# Designing a nanobody against a histidine kinase domain

A glycine sits midway along the target's binding site, a spot without a side chain on a helical face of leucines, asparagines and arginines. The target is a signal transduction histidine kinase dimerisation/phosphoacceptor domain-containing protein from Acidobacteriota, and the binder is a nanobody. All structures and binding effects here are inferred by computation, not measured.

Target sequence: MTSSLAARPGVCRGNLDEQGSRVPADATDLTALFHRLNNQLGVILAHAELLQVRAGDEQSRSRASEVVRGALDALTTTREIREQWEGSRPSKE

Starting nanobody: EVQLVESGGGLVQAGGSLRLSCVASGIDYDSWQMAWYRQPPGNERDWVATILPDGSLYADSVKGRFTVSRDNAKNTLYLQMNSLEPEDTATYYCWDFWGQIWGQGTLVTVSS

A model of the two together, with the target as the first chain:
């Protein structure tokens, strides 16, 4: 008794339609994931900036500033990955 | 390519109001996040406000006086600035999280 690899749970199934089929959109899957990641980083950045302006002492301000920088770096890395992926898959047009 | 154009700045007396606009082109998703920053003369750029899919955050210095909003049909981010103070004098920039680019800025001068 064997199961096909396409039917196994856990194999890259983050972008499925309501029938469970893989959407033919590595671009669509990754585009939605990039938007979701950007949204998450944006929330982190915005709250870190709020903490930074509210900091009541130098240590708290320094920690908030490091989170701001880390979130900005992560946004940059995400954009770089996105642009490389987009450049490697022109057939999605 | 994402491009941002700010407008609506000008000279206003303290206590007055202005509405800034940031028209975005090249953005094709309605879940985009954007922020307003400002750079007072001779100073570094400061965070003002961020619009998120579920709400908005504001620096304490502007909370209650400024409101960020967007019109997806026009691809436009707004900053409504009320009860303006001379300390609000700055060049205001919008920033787009997706493209990670700045607009050219629009100058707001608040006279006492």
């Amino acid at each position: 008794m064997t199961s096909s690899l396409a039917a196994r749970p856990g194999v890259c199934r983050g972008n499925l339609d309501e029938q469970g089929s893989r959407v033919p959109a590595d671009a669509t899957d990754l585009t939605a994931l990039f938007h979701r990641l950007n949204n998450q980083l944006g929330v982190i950045l915005a709250h870190a900036e709020l903490l930074q302006v509210r900091a009541g002492d130098e240590q708290s301000r320094s920690r908030a500033s490091e989170v701001v920088r880390g979130a900005l770096d992560a946004l940059t890395t995400t954009r770089e990955i996105r642009e490389q992926w987009e450049g490697s898959r022109p057939s999605k047009e | 390519e994402v491009q941002l154009v700010e407008s609506g700045g000008g000279l206003v007396q303290a206590g007055g109001s202005l509405r800034l606009s940031c028209v975005a082109s090249g953005i094709d998703y309605d879940s985009w996040q954007m922020a307003w920053y400002r750079q007072p003369p001779g100073n570094e750029r400061d965070w003002v406000a961020t619009i998120l899919p579920d709400g908005s955050l504001y620096a304490d210095s502007v909370k209650g006086r400024f409101t960020v909003s967007r019109d997806n049909a026009k691809n436009t981010l707004y900053l409504q600035m009320n009860s303006l103070e001379p300390e609000d004098t700055a060049t205001y920039y919008c920033w787009d999280f997706w493209g990670q680019i700045w607009g050219q800025g629009t100058l707001v001068t608040v006279s006492s």

Numbering is sequential along each chain, with no antibody scheme, and swaps are always in the binder. At the start, its CDR1 loop meets target N39, CDR2 covers target V43, A46 and H47, and CDR3 reaches from target N38 across to L75, R79 and R82. The framework meets target E49, L50 and R54.

1. Is T50→I/W95→F likely to harm binding? Yes, it likely does. Binder T50 originally rests on target A46, and binder W95 on target L72. The variant cannot be placed reliably, so its contacts are unknown and neither swap can be blamed alone. The starting design stays.

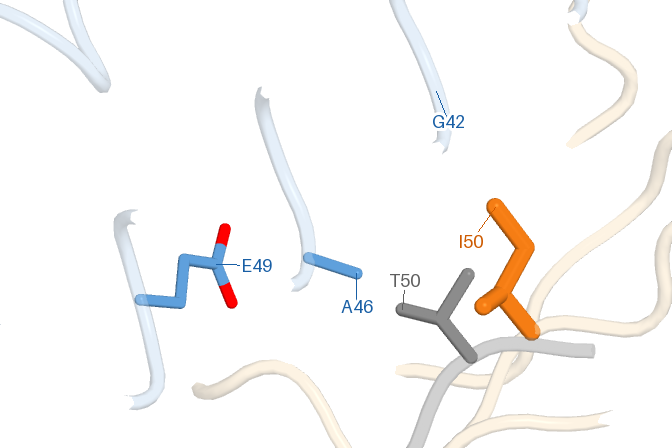
T50→I near target G42, A46 and E49, with the old side chain gray, the new one orange and target residues blue. Here and below, any dashes link polar atoms that lie close in one sampled model; the description keeps to bonds found in a majority of the models.

2. If the best design so far acquires S31→Q/L57→T, which way does binding move? Downward, most likely. Binder L57 lies against target A46 and H47, which the smaller, more polar threonine only grazes. Position 31 loses its faint contacts, and binder Q100 loses hydrogen bonds to target T76 and R79. Poorer nonpolar packing is a plausible cause, and the pair is dropped.

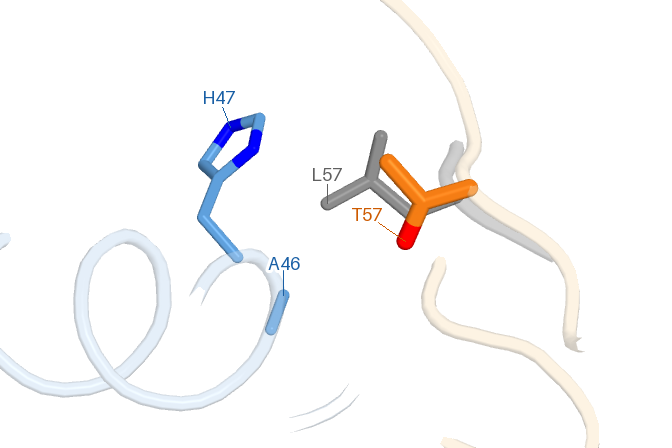
L57→T beside target A46 and H47.

3. Does the S31→T/Q100→I variant gain or lose affinity? Neither; predicted affinity is about the same. Isoleucine keeps the glutamine's packing against target L75 and R79, but its side chain cannot make the hydrogen bonds to L75, T76 and R79. Position 31 remains marginal, and binder W47 loses its hydrogen bond to target E49. Packing may be enough at position 100, but neither swap is kept.

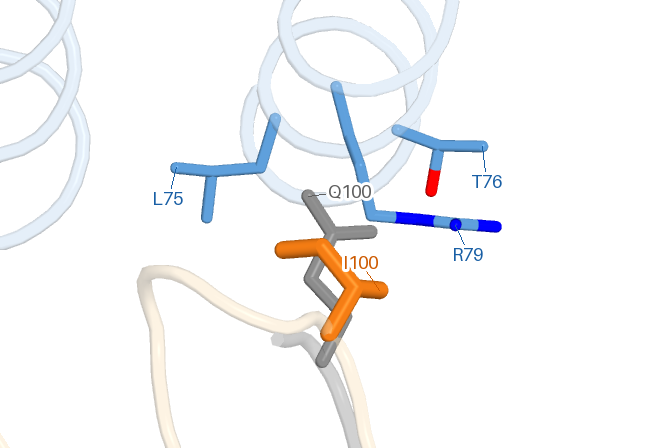
Q100→I beside target L75, T76 and R79.

4. Is binding lower or higher after Y29→F/L52→V? Lower, by prediction. Binder L52 spans target V43 and A46, while the shorter valine reaches only V43. Neither residue at position 29 holds a steady contact, so lost reach is the more visible explanation, though untested alone. Both swaps are discarded.

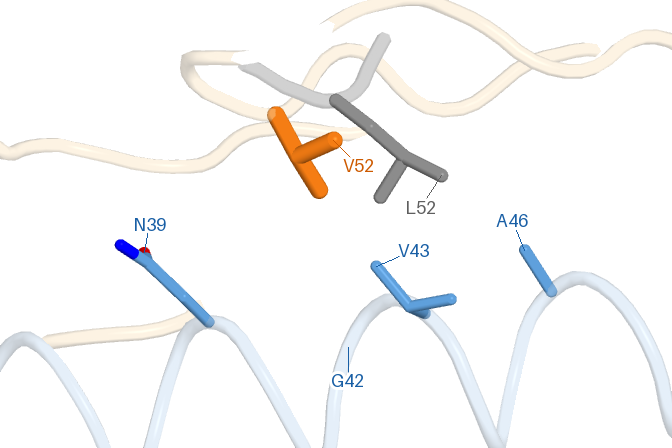
L52→V near target N39, G42, V43 and A46.

5. Is Q33→H/T50→A likely to be harmful to binding? Yes, likely very harmful. Binder Q33 hydrogen-bonds to the backbone of target N39, and binder T50 sits against target A46. A rigid ring and a shortened side chain could disturb both contacts, but no dependable pose emerges to show this. The pair is set aside.

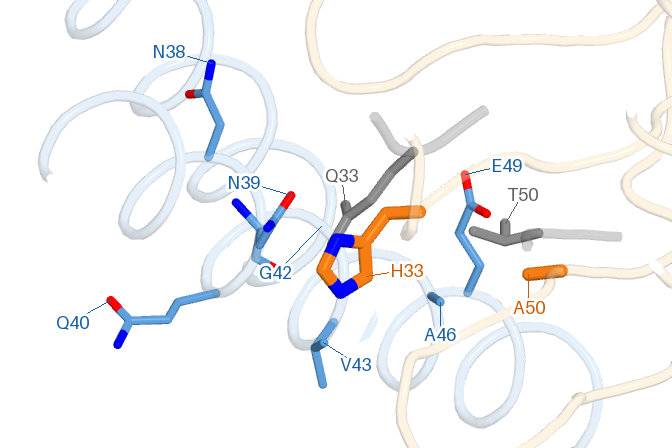
Q33→H/T50→A near target N39, G42, V43 and A46.

6. Suppose the best design so far takes on Q33→R/W95→S: where does binding go? Sharply downward, most likely. A long, positive side chain replaces the amide beside target N39, and serine removes the broad ring covering target L72. Either could be costly, but the variant's placement is uncertain. Neither is carried forward.

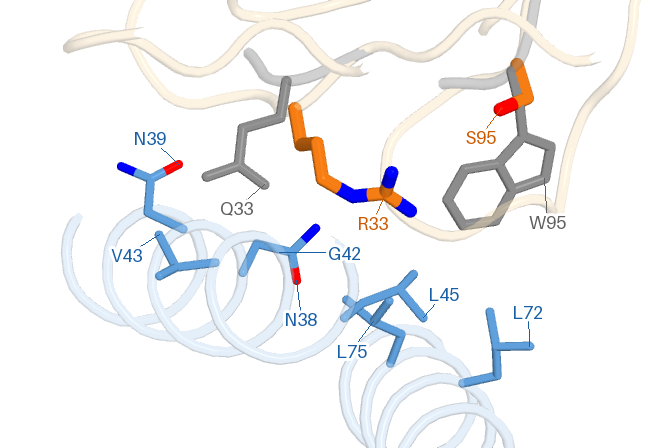
Q33→R/W95→S laid onto the earlier design's pose, near target N39, L45, L72 and L75.

7. Is affinity gained or lost with L57→A/F97→M? Much is lost, the prediction says. Binder F97 lies over target G42, L45 and L75, with its backbone hydrogen-bonded to target N38. Methionine replaces that ring with a flexible chain, while alanine trims the side chain covering target A46 and H47. The new contacts cannot be established, and the pair is dropped.

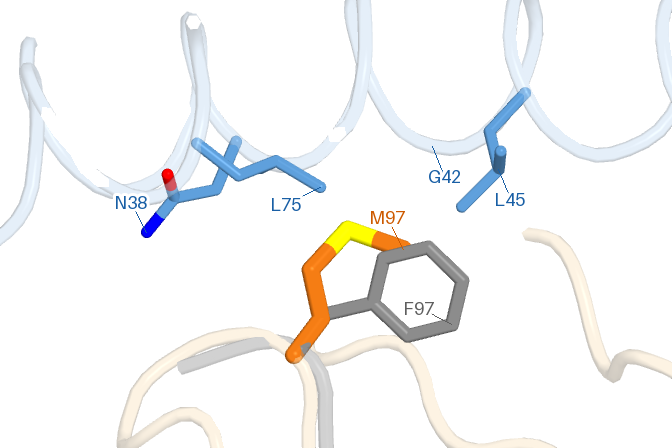
F97→M among target N38, G42, L45 and L75.

8. Does S31→R/Q33→Y leave binding lower or higher? Far lower, as modelled. Binder S31 only brushes target H35 and N39, whereas binder Q33 bonds to N39. Two bulky replacements may crowd this part of the helix, though without a trustworthy pose that is conjecture. The starting design remains.

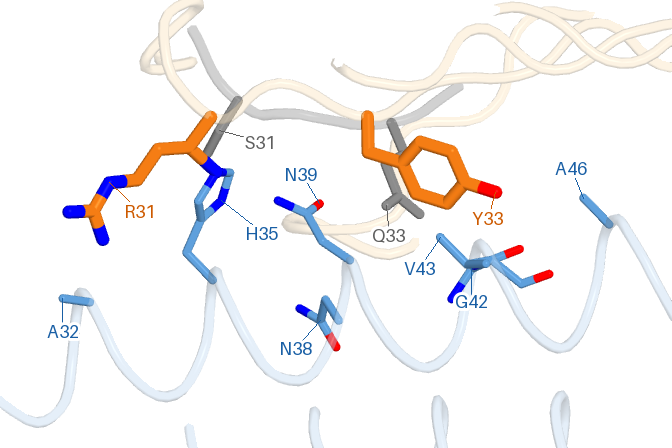
S31→R/Q33→Y near target H35, N38 and N39.

9. Is Y29→I/L57→P likely to hurt binding? Yes, it probably does. Proline barely reaches target A46 and gives up the leucine's contact with target H47; it also restricts the backbone. Position 29 still has no stable contact. Binder F97 and Q100 lose hydrogen bonds to target N38 and T76 respectively, suggesting a wider shift. Neither swap stays.

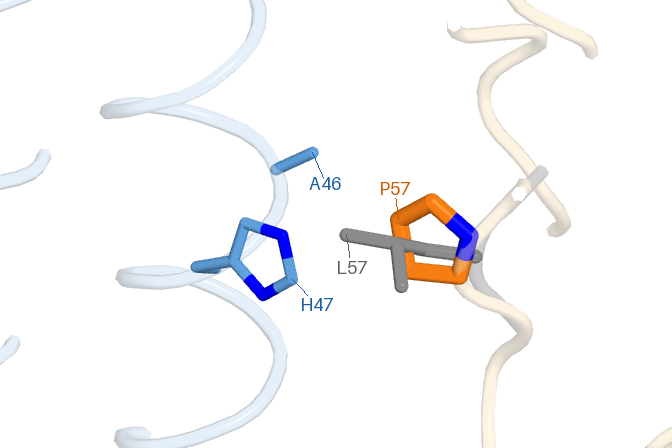
L57→P beside target A46 and H47.

10. Which direction would binding move if the best design so far acquired L57→G/F97→E? Steeply downward, most likely. Glycine removes the side chain that meets target A46 and H47. Glutamate would bring a charge against target L45 and L75, where shedding water is expensive. No reliable pose backs up this reasoning, and the pair is discarded.

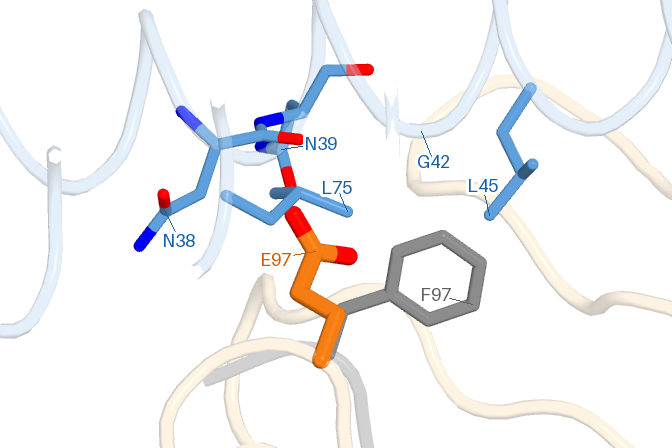
F97→E near target N38, G42, L45 and L75.

11. Does the T50→W/G99→Y variant gain or lose affinity? It is predicted to lose affinity. Tryptophan keeps the contact with target A46 and adds L45, while tyrosine, like glycine, only skims target R79 and R82. Binder P53 and W98 gain packing on target N39 and T31 respectively. However, binder F97 leaves target L45, perhaps displaced by the new tryptophan, and binder Q100 loses its bond to target T76. The swaps are dropped.

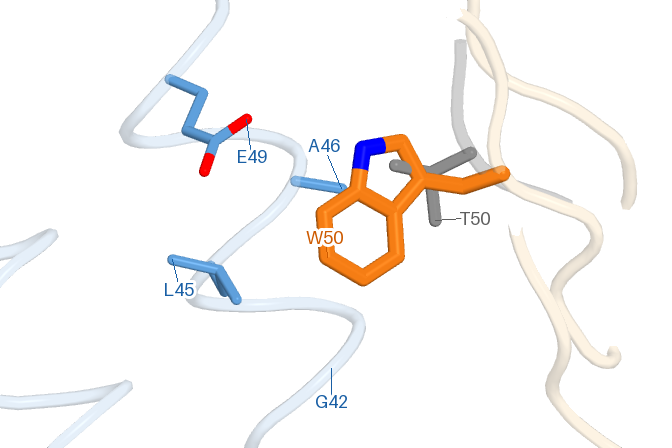
T50→W near target G42, L45, A46 and E49.

12. Is binding lower or higher after S31→D/L52→G? It is computed to be lower. Glycine gives up the leucine's hold on target V43 and A46, and aspartate merely grazes target N39. Binder Q33 gains a backbone hydrogen bond to N39, but binder F97 and Q100 lose bonds to target N38 and T76. The uncovered nonpolar patch may explain the decline. Neither swap is kept.

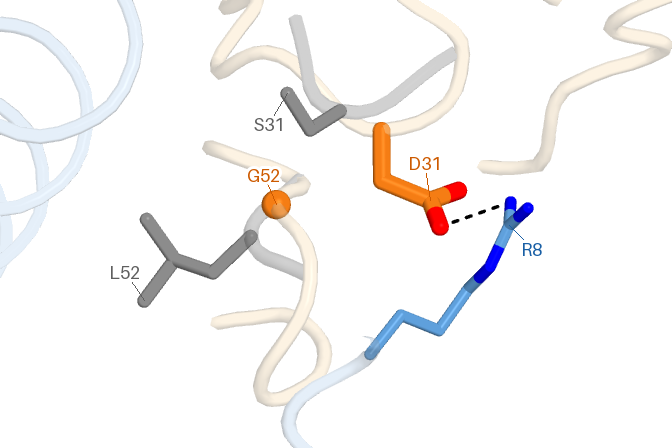
S31→D/L52→G with the old binder laid onto the new pose and target R8 drawn.

13. Is L52→Q/L57→Q likely to damage binding? Yes, that is likely. Binder Q52 keeps target V43 and binder Q57 moves to target L50, but both leave target A46, as does binder T50. Binder Q33 gains a hydrogen bond at target N38 while binder F97 loses one. The patch around A46 seems to prefer hydrocarbon to amides, and the leucines stay.

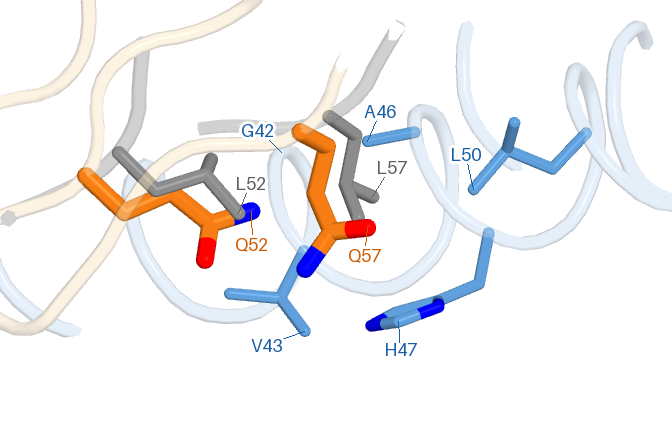
L52→Q/L57→Q near target V43, A46, H47 and L50.

14. If the best design so far acquires F97→Q/G99→D, which way does binding move? Upward, most likely. Glutamine gives up the ring's packing on target G42 and L45, but keeps L75 and hydrogen-bonds to the backbone of target N38. Binder W95 now covers L45. Where glycine made little contact, aspartate forms a salt bridge with target R82 and a backbone hydrogen bond to target R79. A negative charge suits these arginines, though neither swap is tested alone. Both are carried forward.

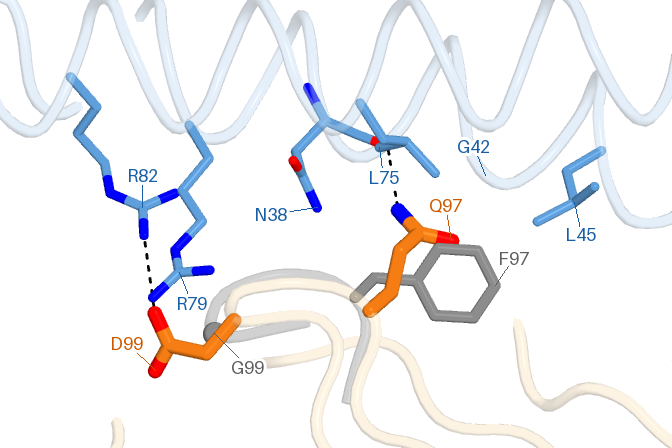
F97→Q/G99→D near target N38, L45, L75, R79 and R82.

15. Is affinity gained or lost with L52→Y/D99→N? A large loss is predicted. Tyrosine only brushes target V43 and H47, where leucine fitted against V43 and A46. Neutral asparagine loses the salt bridge to target R82, and the backbone bond to R79 goes too. Either change could contribute, and the round 14 design stays.

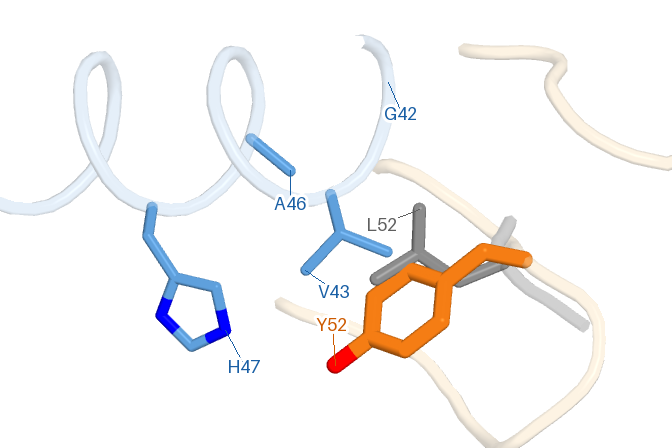
L52→Y near target G42, V43, A46 and H47.

16. Does S31→N/D99→Y leave binding lower or higher? Neither; it is modelled as essentially the same. Position 31 loses a faint touch on target H35, and tyrosine gives up the aspartate's bonds to target R79 and R82. The contacts do not explain this tolerance. It suggests that the salt bridge is dispensable and that L52→Y may have been the costlier swap in round 15. The pair is not adopted.

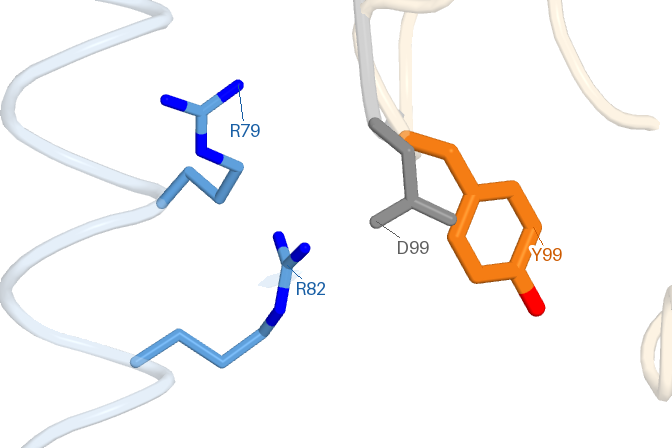
D99→Y beside target R79 and R82.

17. Is Q33→K/L57→S likely to harm binding? Yes, probably severely. Lysine puts a charge in place of the amide bonded to target N39, and serine removes nonpolar bulk from target A46 and H47. Both resemble earlier unfavorable swaps, but the variant has no clear placement to examine. The round 14 design remains.

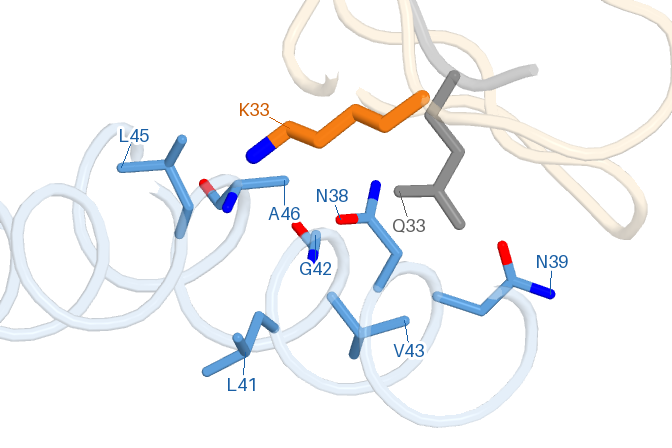
Q33→K laid onto the earlier design's pose, near target N38, N39 and G42.

18. Suppose the best design so far takes on Q33→N/S56→T: where does binding go? Upward, most likely. Asparagine keeps the hydrogen bond to target N39 without the glutamine's packing. Position 56 has no steady contact before or after, and binder L52 slips off target A46. A compact amide may suit position 33, but the contacts do not account for the gain. Both swaps are kept.

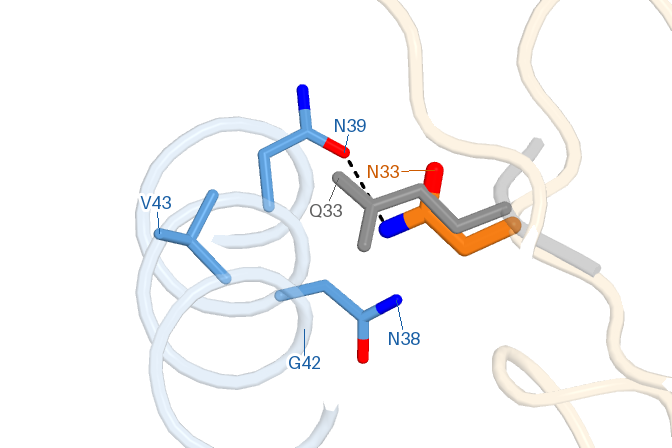
Q33→N near target N38, N39, G42 and V43.

19. Does the P53→V/L57→V variant gain or lose affinity? It is expected to gain affinity. Binder V57 keeps target A46 and trades target H47 for L50, a good nonpolar partner. Binder position 53 still only grazes target N39. Elsewhere, binder D30 and Q97 gain hydrogen bonds to target H35 and N38 respectively. The new packing or a loop freed of proline could be responsible, and both swaps are kept.

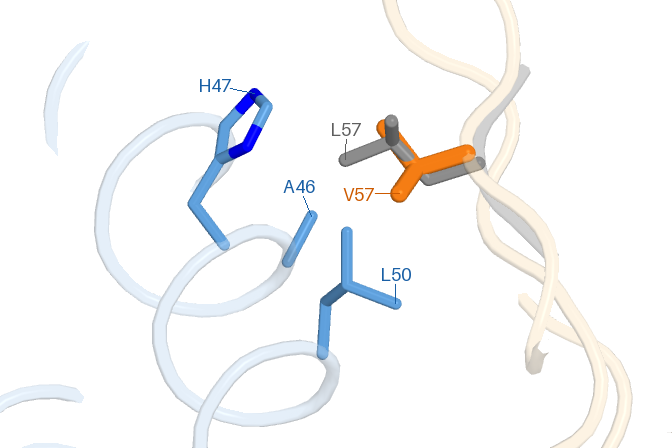
L57→V beside target A46, H47 and L50.

The best design overall carries Q33→N/P53→V/S56→T/L57→V/F97→Q/G99→D. It is predicted to bind far better than the start, and its interface is modelled with confidence.

Final nanobody: EVQLVESGGGLVQAGGSLRLSCVASGIDYDSWNMAWYRQPPGNERDWVATILVDGTVYADSVKGRFTVSRDNAKNTLYLQMNSLEPEDTATYYCWDQWDQIWGQGTLVTVSS

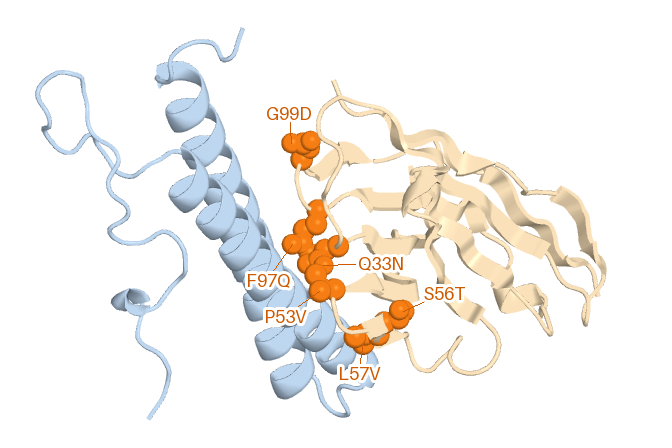
The final complex, with the target pale blue, the binder pale orange and side chains that differ from the start as orange spheres.

The predictions favor moderately sized side chains around target A46: threonine at binder position 50, leucine at 52 and a branched hydrocarbon such as valine at 57. Binder W95 covers target L45 and L72, while binder W98 lies against target F34, H35, N38 and R82. In the framework, Y37 and W47 meet target E49, and D60 pairs with target R54, though these three and W98 are never varied.

Polar contacts complete the favored pattern. Neutral amides at binder positions 33 and 97 suit the region of target N39 and N38, and binder D30 bonds to target H35. Binder D99 and Q100 meet target R82 and R79, though tyrosine and isoleucine respectively appear tolerated.

The predictions disfavor rings or positive charges at binder position 33, departures from leucine at 52, and tiny, polar or proline residues at 57. Variants with a smaller side chain at 95, a replacement at 50, or methionine or glutamate at 97 also fare worse. Because every swap comes with a partner, each of these preferences remains an inference.